A nanobody against a Lokiarchaeota PepSY domain

The target is a PepSY domain-containing protein from Candidatus Lokiarchaeota, possibly one domain of it. Its site spans helices, strands and loops, mixing hydrophobic and charged side chains.

Target sequence: MNESLNSLFSRWNELNAQIAQDLGSFDFESIKKIRKEQKQIENSIYDEVLLKAPQDIKQILPEECGEMEMGYEMSKNKFYFVMEAPDQDEEGPMILDAITIDSSGNVELIKDFEPPE

Starting nanobody: DVQLVESGGGSVQAGGSLRLSCAASGKTFRINAAGWFRQAPGKEREGVAAGKAVFGDTYYADSVKGRFTVSLDNAENTVYLQMNSLKPEDTALYYCAAPSKLSSIVFSEEEYDYWGQGTQVTVSS

A model of the two together, with the target as the first chain:
Amino acid sequence: MNESLNSLFSRWNELNAQIAQDLGSFDFESIKKIRKEQKQIENSIYDEVLLKAPQDIKQILPEECGEMEMGYEMSKNKFYFVMEAPDQDEEGPMILDAITIDSSGNVELIKDFEPPE
Amino acid sequence: DVQLVESGGGSVQAGGSLRLSCAASGKTFRINAAGWFRQAPGKEREGVAAGKAVFGDTYYADSVKGRFTVSLDNAENTVYLQMNSLKPEDTALYYCAAPSKLSSIVFSEEEYDYWGQGTQVTVSS
């Protein structure tokens, strides 16, 4: 791959921090520009997920990550794509699943995901 | 239709605190991101704070950083805005807003699909 997952994770996180600063003034034009680059990074990371996921995980993955919330856990160097779990009841707390990829390209599915913190 | 309902507004002296709440009507809509906006008489509506539920990212207008805290409670399907060290300049009608999708961007008003009717906050000197 031309750009390491470490580089993509770091750049994603840096852009996330820039958004937090620009959101302080609610400068939407600046934020739109930053989000354009951030979305390209998210798509690049998700392409690696689709390429490297075990077959049983790959079969259930959406083709695109646009319906997911993303996060980066620096201490574990893992990137997260979080989605609503399938076939859940409409009542009660939302059940989430997460797809993770680490800097080595290991892809895992976490059922009933509890967000860090 | 989903309706957001704000509560907790009122009158307070400068330096005081208020906590605003925002809940969705019905149980078929899950709040996974939210924003707070405010509009003072004769002024344009402005963003105050926003947050995402899953990873807990929060964002604040410079005028309220350090004084206001947004939080989302997934179990109660409720959004809060804790307002401390209130100033007369904080007097406004406060709105909560939420997007319809988990992935939605909280960074522009157009991304917010549902809006409340507002709750008044009045800060006297």

All structures and binding effects here come from computation, and none has been measured. Residues are numbered sequentially along each chain, not by an antibody scheme. Each round makes substitutions in the working design, the best nanobody so far, and is compared with it.

Problem. Neither CDR2's A53 nor CDR3's S104 steadily touches the target. What does A53→R + S104→V do?

Solution. Computed binding goes up, and both are kept. R53 lies against target L96 and forms a salt bridge with target E114, while V104 makes no lasting contact. Binder K52 gains a salt bridge to target E69. Charge pairing may help, though neither substitution is tested alone.

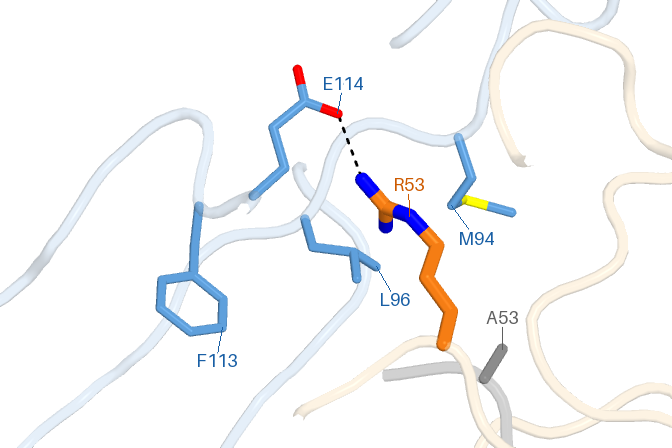
A53→R near target M94, L96, F113 and E114, with the old side chain gray, the new one orange and target residues blue. The close-ups each come from a single predicted structure, whose polar contacts are dashed; some don't hold up in repeat predictions, and the text doesn't count them.

Problem. CDR3's F107 rests on target L23, F26 and F28. How does F107→Y fare?

Solution. Computed binding is about level, so F107 stays. Tyrosine meets target I19 and I31 instead, apparently trading one hydrophobic contact patch for another.

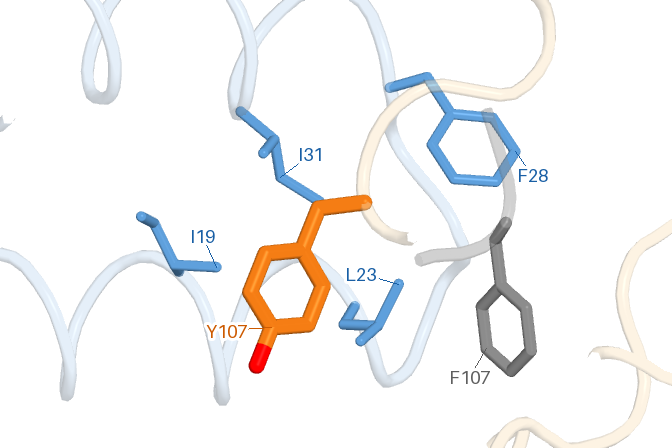
F107→Y with target I19, L23, F28 and I31.

Problem. CDR3's V106 touches target L23. What follows from V106→Y?

Solution. The substitution is computed to be neutral and is set aside. The ring touches the same leucine, so its extra bulk seems to add little.

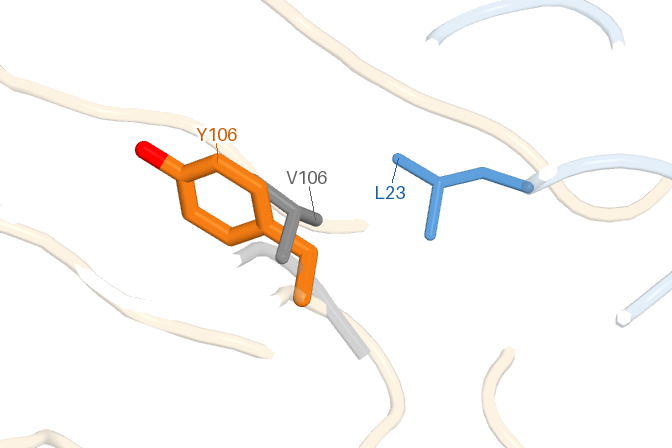
V106→Y beside target L23.

Problem. CDR2's F55 sits on target strand residues G71, Y80 and V82. What is the effect of F55→V?

Solution. It is predicted to destabilize the complex severely and is dropped. No reliable binding arrangement emerges. Valine probably cannot fill the space over the target's glycine as a ring does.

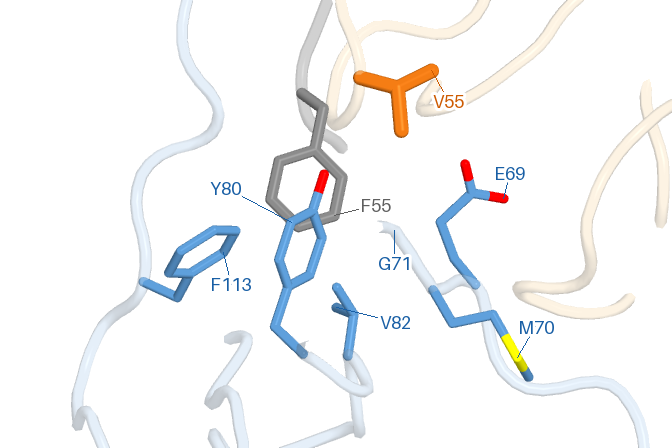
F55→V with target E69, M70, G71, Y80, V82 and F113.

Problem. Binder F107 contacts target L23, F26 and F28. What about F107→S?

Solution. Computed binding goes down, and F107 remains. Serine touches only target I31. Despite new contacts elsewhere, a small polar residue likely leaves this hydrophobic patch poorly covered.

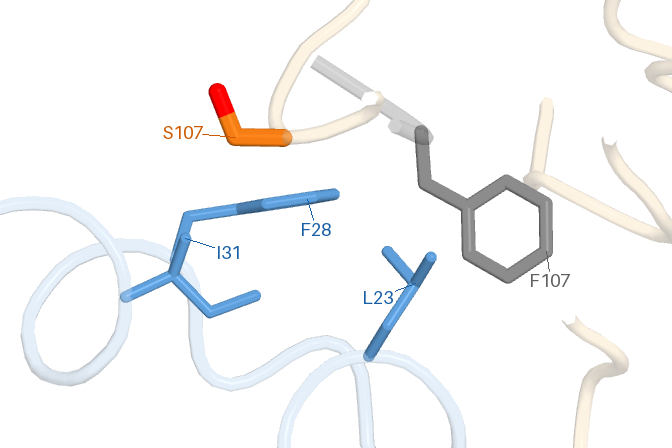
F107→S with target L23, F28 and I31.

Problem. CDR2's K52 forms a salt bridge with target E69, and CDR3's V106 touches target L23. How does K52→I + V106→L compare?

Solution. The pair is computed to be strongly unfavorable and is discarded. The nanobody cannot be placed with confidence. Losing the charge is a plausible cause, since position 106 tolerates tyrosine, but leucine could contribute.

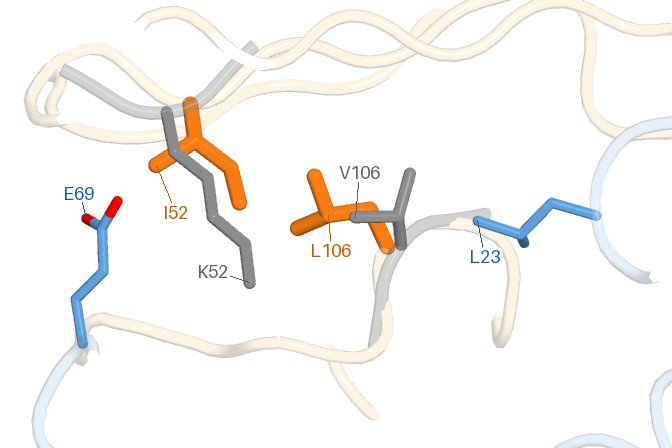
K52→I + V106→L with target L23 and E69.

Problem. With binder F107 still on target L23, F26 and F28, what does F107→M do?

Solution. Computed binding hardly moves, and the working design stands. Methionine keeps target L23 and F28, suggesting that a long hydrophobic side chain can replace the ring.

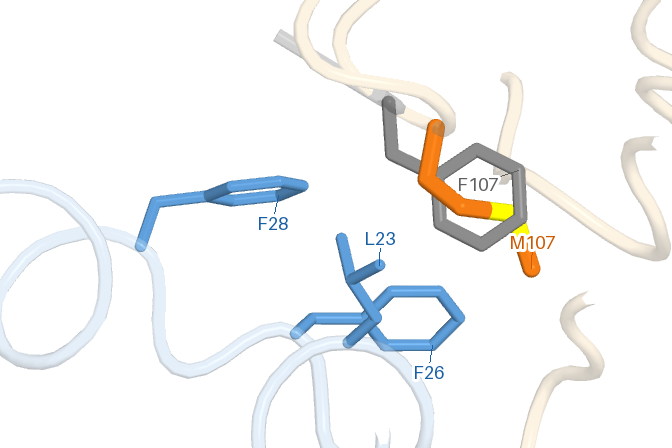
F107→M with target L23, F26 and F28.

Problem. CDR1's F29 has no stable target contact. What comes of F29→S?

Solution. This is predicted to stabilize the complex and is carried forward. Serine grazes target G92, P93 and M94, while binder L102 and S103 gain contact with target E69. A smaller residue may let CDR1 settle beside the target loop.

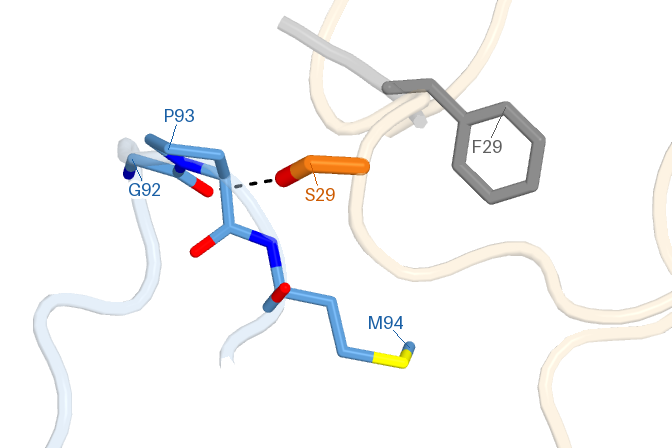
F29→S near target G92, P93 and M94.

Problem. CDR1's N32 brushes target E69. In CDR3, L102 contacts target E69 and M83, I105 meets target I31, and S108 grazes target F28. What does N32→K + L102→N + I105→L + S108→L do?

Solution. Computed binding goes up, and all four are adopted. Binder K32 forms a salt bridge with target E84 and lies on target M94, while L108 covers target F28 and K32. N102 and L105 only skim target E67 and R35, respectively, and binder K52 loses its salt bridge. The new charge pair and hydrophobic cover may outweigh that loss, but credit cannot be divided.

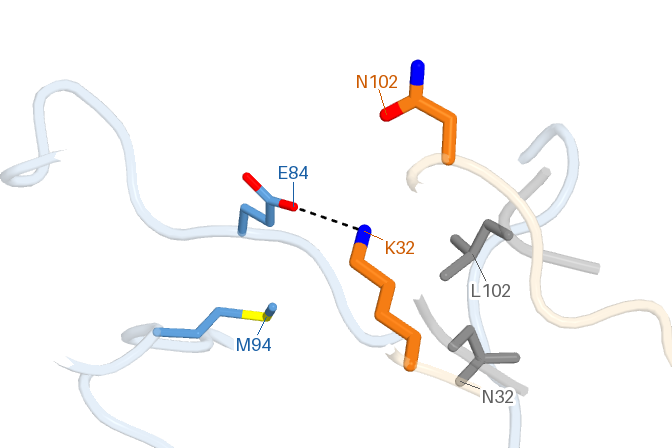
L102→N + N32→K with target E84 and M94.

Problem. Binder K52 still lies against target E69. How does K52→R fare?

Solution. Computed binding goes down sharply, so lysine stays. Arginine also touches target E69, leaving the drop unexplained by contacts. Positive charge alone is evidently insufficient, and shape may matter.

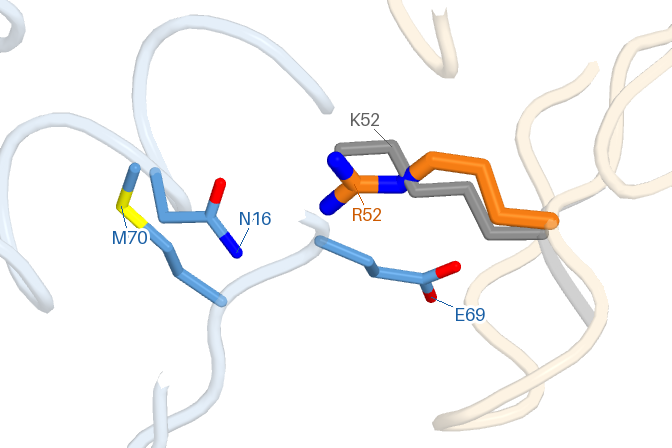
K52→R with target N16, E69 and M70.

Problem. CDR3's S103 lightly touches target E67. What follows from S103→N?

Solution. It is computed to be unfavorable and is not kept. Asparagine makes the same faint contact, which offers no clear reason.

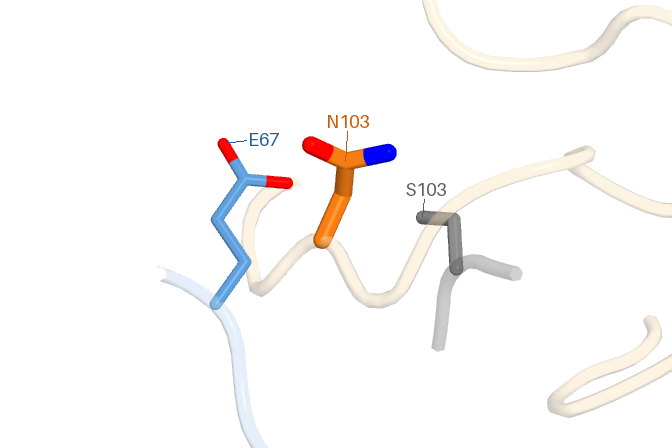
S103→N beside target E67.

Problem. CDR2's G56 makes no lasting target contact. What is the effect of G56→D?

Solution. A large destabilization of the complex is predicted, and glycine is retained. Aspartate makes no steady contact either. The loop may need glycine's flexibility beside binder F55, or the acidic target may repel the added charge.

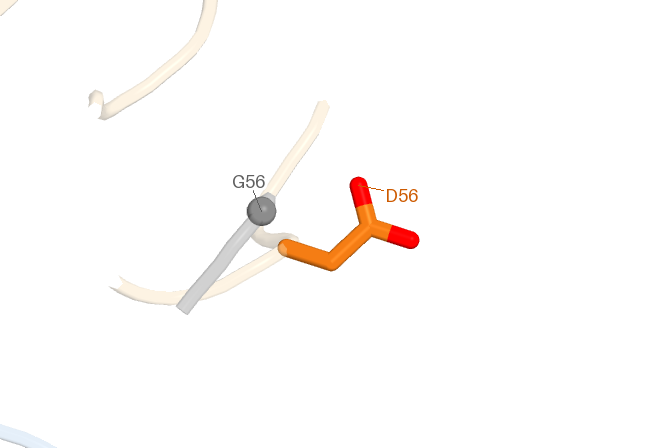
G56→D, with no target residue close enough to draw.

Problem. Binder F107 now contacts target I19 and R35. What about F107→V?

Solution. Computed binding goes down steeply, and F107 stays. Valine touches target L23 and I31, but hydrophobicity alone seems inadequate. The results with tyrosine, methionine and serine also suggest that reach matters.

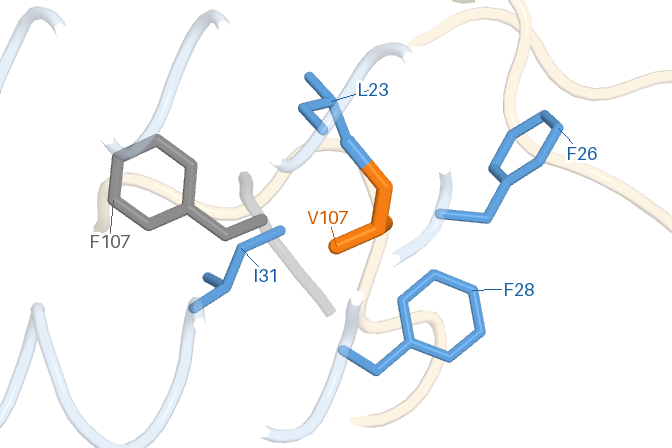
F107→V with target L23, F26, F28 and I31.

Problem. Binder F55 contacts target E69, M70, G71, Y80, V82 and F113, while S103 skims target E67. How does F55→Y + S103→T compare?

Solution. The pair is computed to be highly unfavorable and is dropped. Tyrosine keeps those contacts and adds target P116, threonine has no steady partner, and binder K32 loses its packing against target E84. Burying a hydroxyl could be costly, but position 103 is also sensitive, so the cause is uncertain.

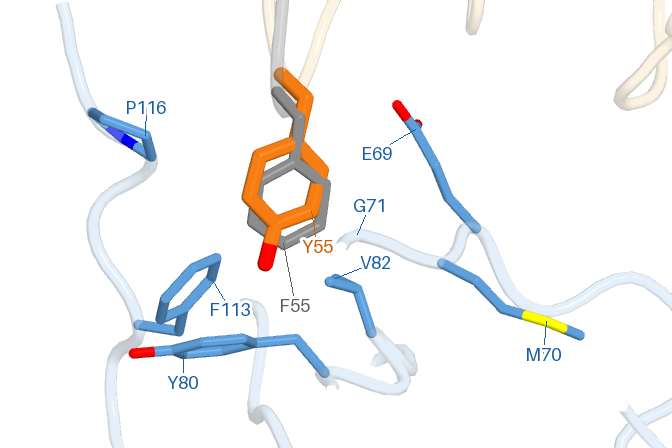
F55→Y with target E69, M70, G71, Y80, V82, F113 and P116.

Problem. CDR1's R30 hydrogen-bonds to the backbone of target E90 and G92 and touches target M94. CDR2's V54 contacts target E69, V82 and P115. What does R30→D + V54→K do?

Solution. It is predicted to destabilize the complex greatly and is discarded. No dependable arrangement is found. Aspartate facing an acidic loop or lysine crowding a partly hydrophobic surface could each be responsible.

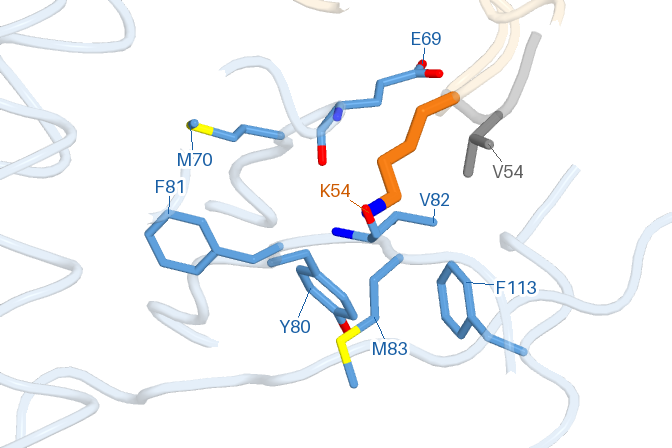
V54→K with target E69, M70, Y80, V82 and F113.

Problem. Binder R53 now rests on target M94, and V104 on target E69. What comes of R53→E + V104→N?

Solution. Computed binding goes far down, and neither is kept. E53 grazes target E69, while N104 meets target R35. Like-charge repulsion is a reasonable suspect, though asparagine's share is unknown.

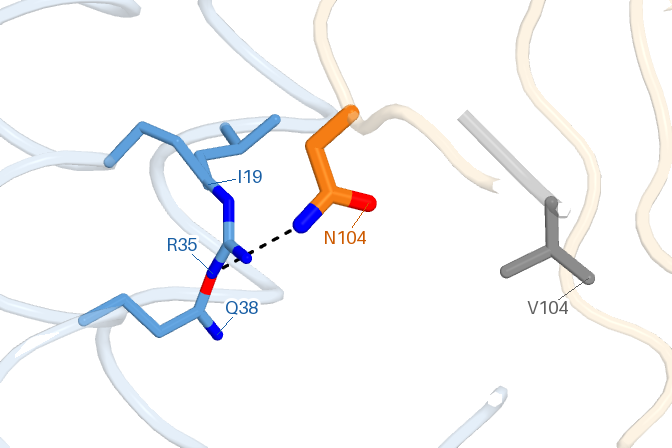
V104→N with target I19, R35 and Q38.

Problem. CDR1's A34 has no steady contact with the target. How does A34→M fare?

Solution. It is computed to be favorable and joins the working design. Methionine has no steady target contact either, but binder T28 and S29 gain hydrogen bonds to the backbone of target E90 and D89, respectively, and binder N102 gains one to target E69. The effect is probably indirect, perhaps through packing that repositions the loops.

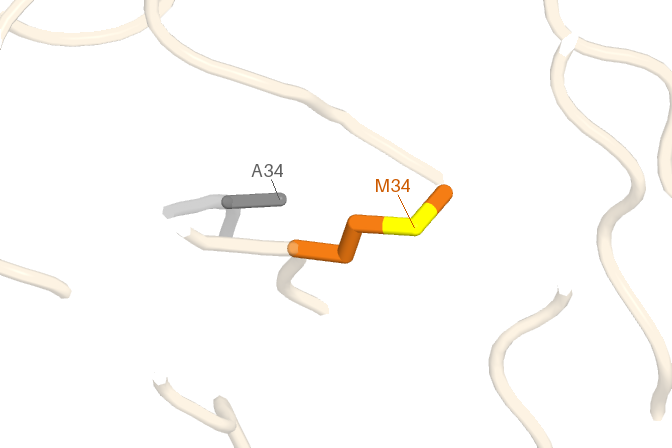
A34→M, with no target residue near enough to show.

The best design overall carries F29→S + N32→K + A34→M + A53→R + L102→N + S104→V + I105→L + S108→L. Its computed binding is far above the start's, and its interface is predicted with confidence.

Final nanobody: DVQLVESGGGSVQAGGSLRLSCAASGKTSRIKAMGWFRQAPGKEREGVAAGKRVFGDTYYADSVKGRFTVSLDNAENTVYLQMNSLKPEDTALYYCAAPSKNSVLVFLEEEYDYWGQGTQVTVSS

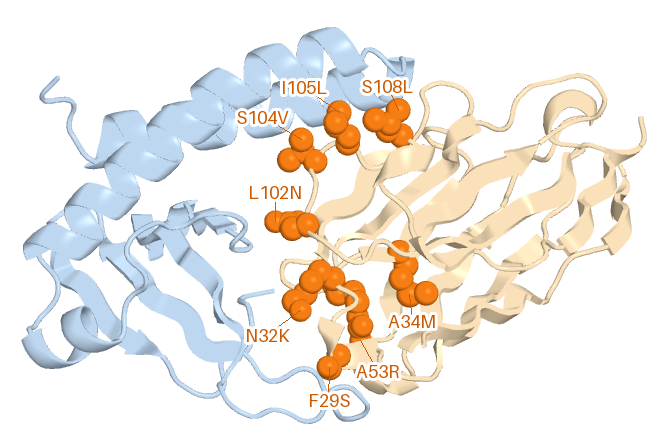
The final complex, with the target pale blue, the binder pale orange and side chains that differ from the start as orange spheres.

The predictions favor covering two hydrophobic patches. On the target's strands, around G71, Y80 and V82, they favor binder F55 with V54 beside it. On the helical side, around target L23, F26, F28 and I31, they favor a large hydrophobic residue at binder 107, whether phenylalanine, tyrosine or methionine, accompanied by L105, V106 and L108.

The target's acidic residues appear to suit basic and hydrogen-bonding partners: binder K27 and R30 at target E90, binder K32 at target E84, and binder N102 at target E69. The predictions also favor a small serine at binder 29, methionine at 34, and retaining K52, G56 and S103. They argue against short side chains at 55 or 107, arginine at 52 and added acids in CDR1 or CDR2, although the acids at 30 and 53 are tested only alongside other substitutions.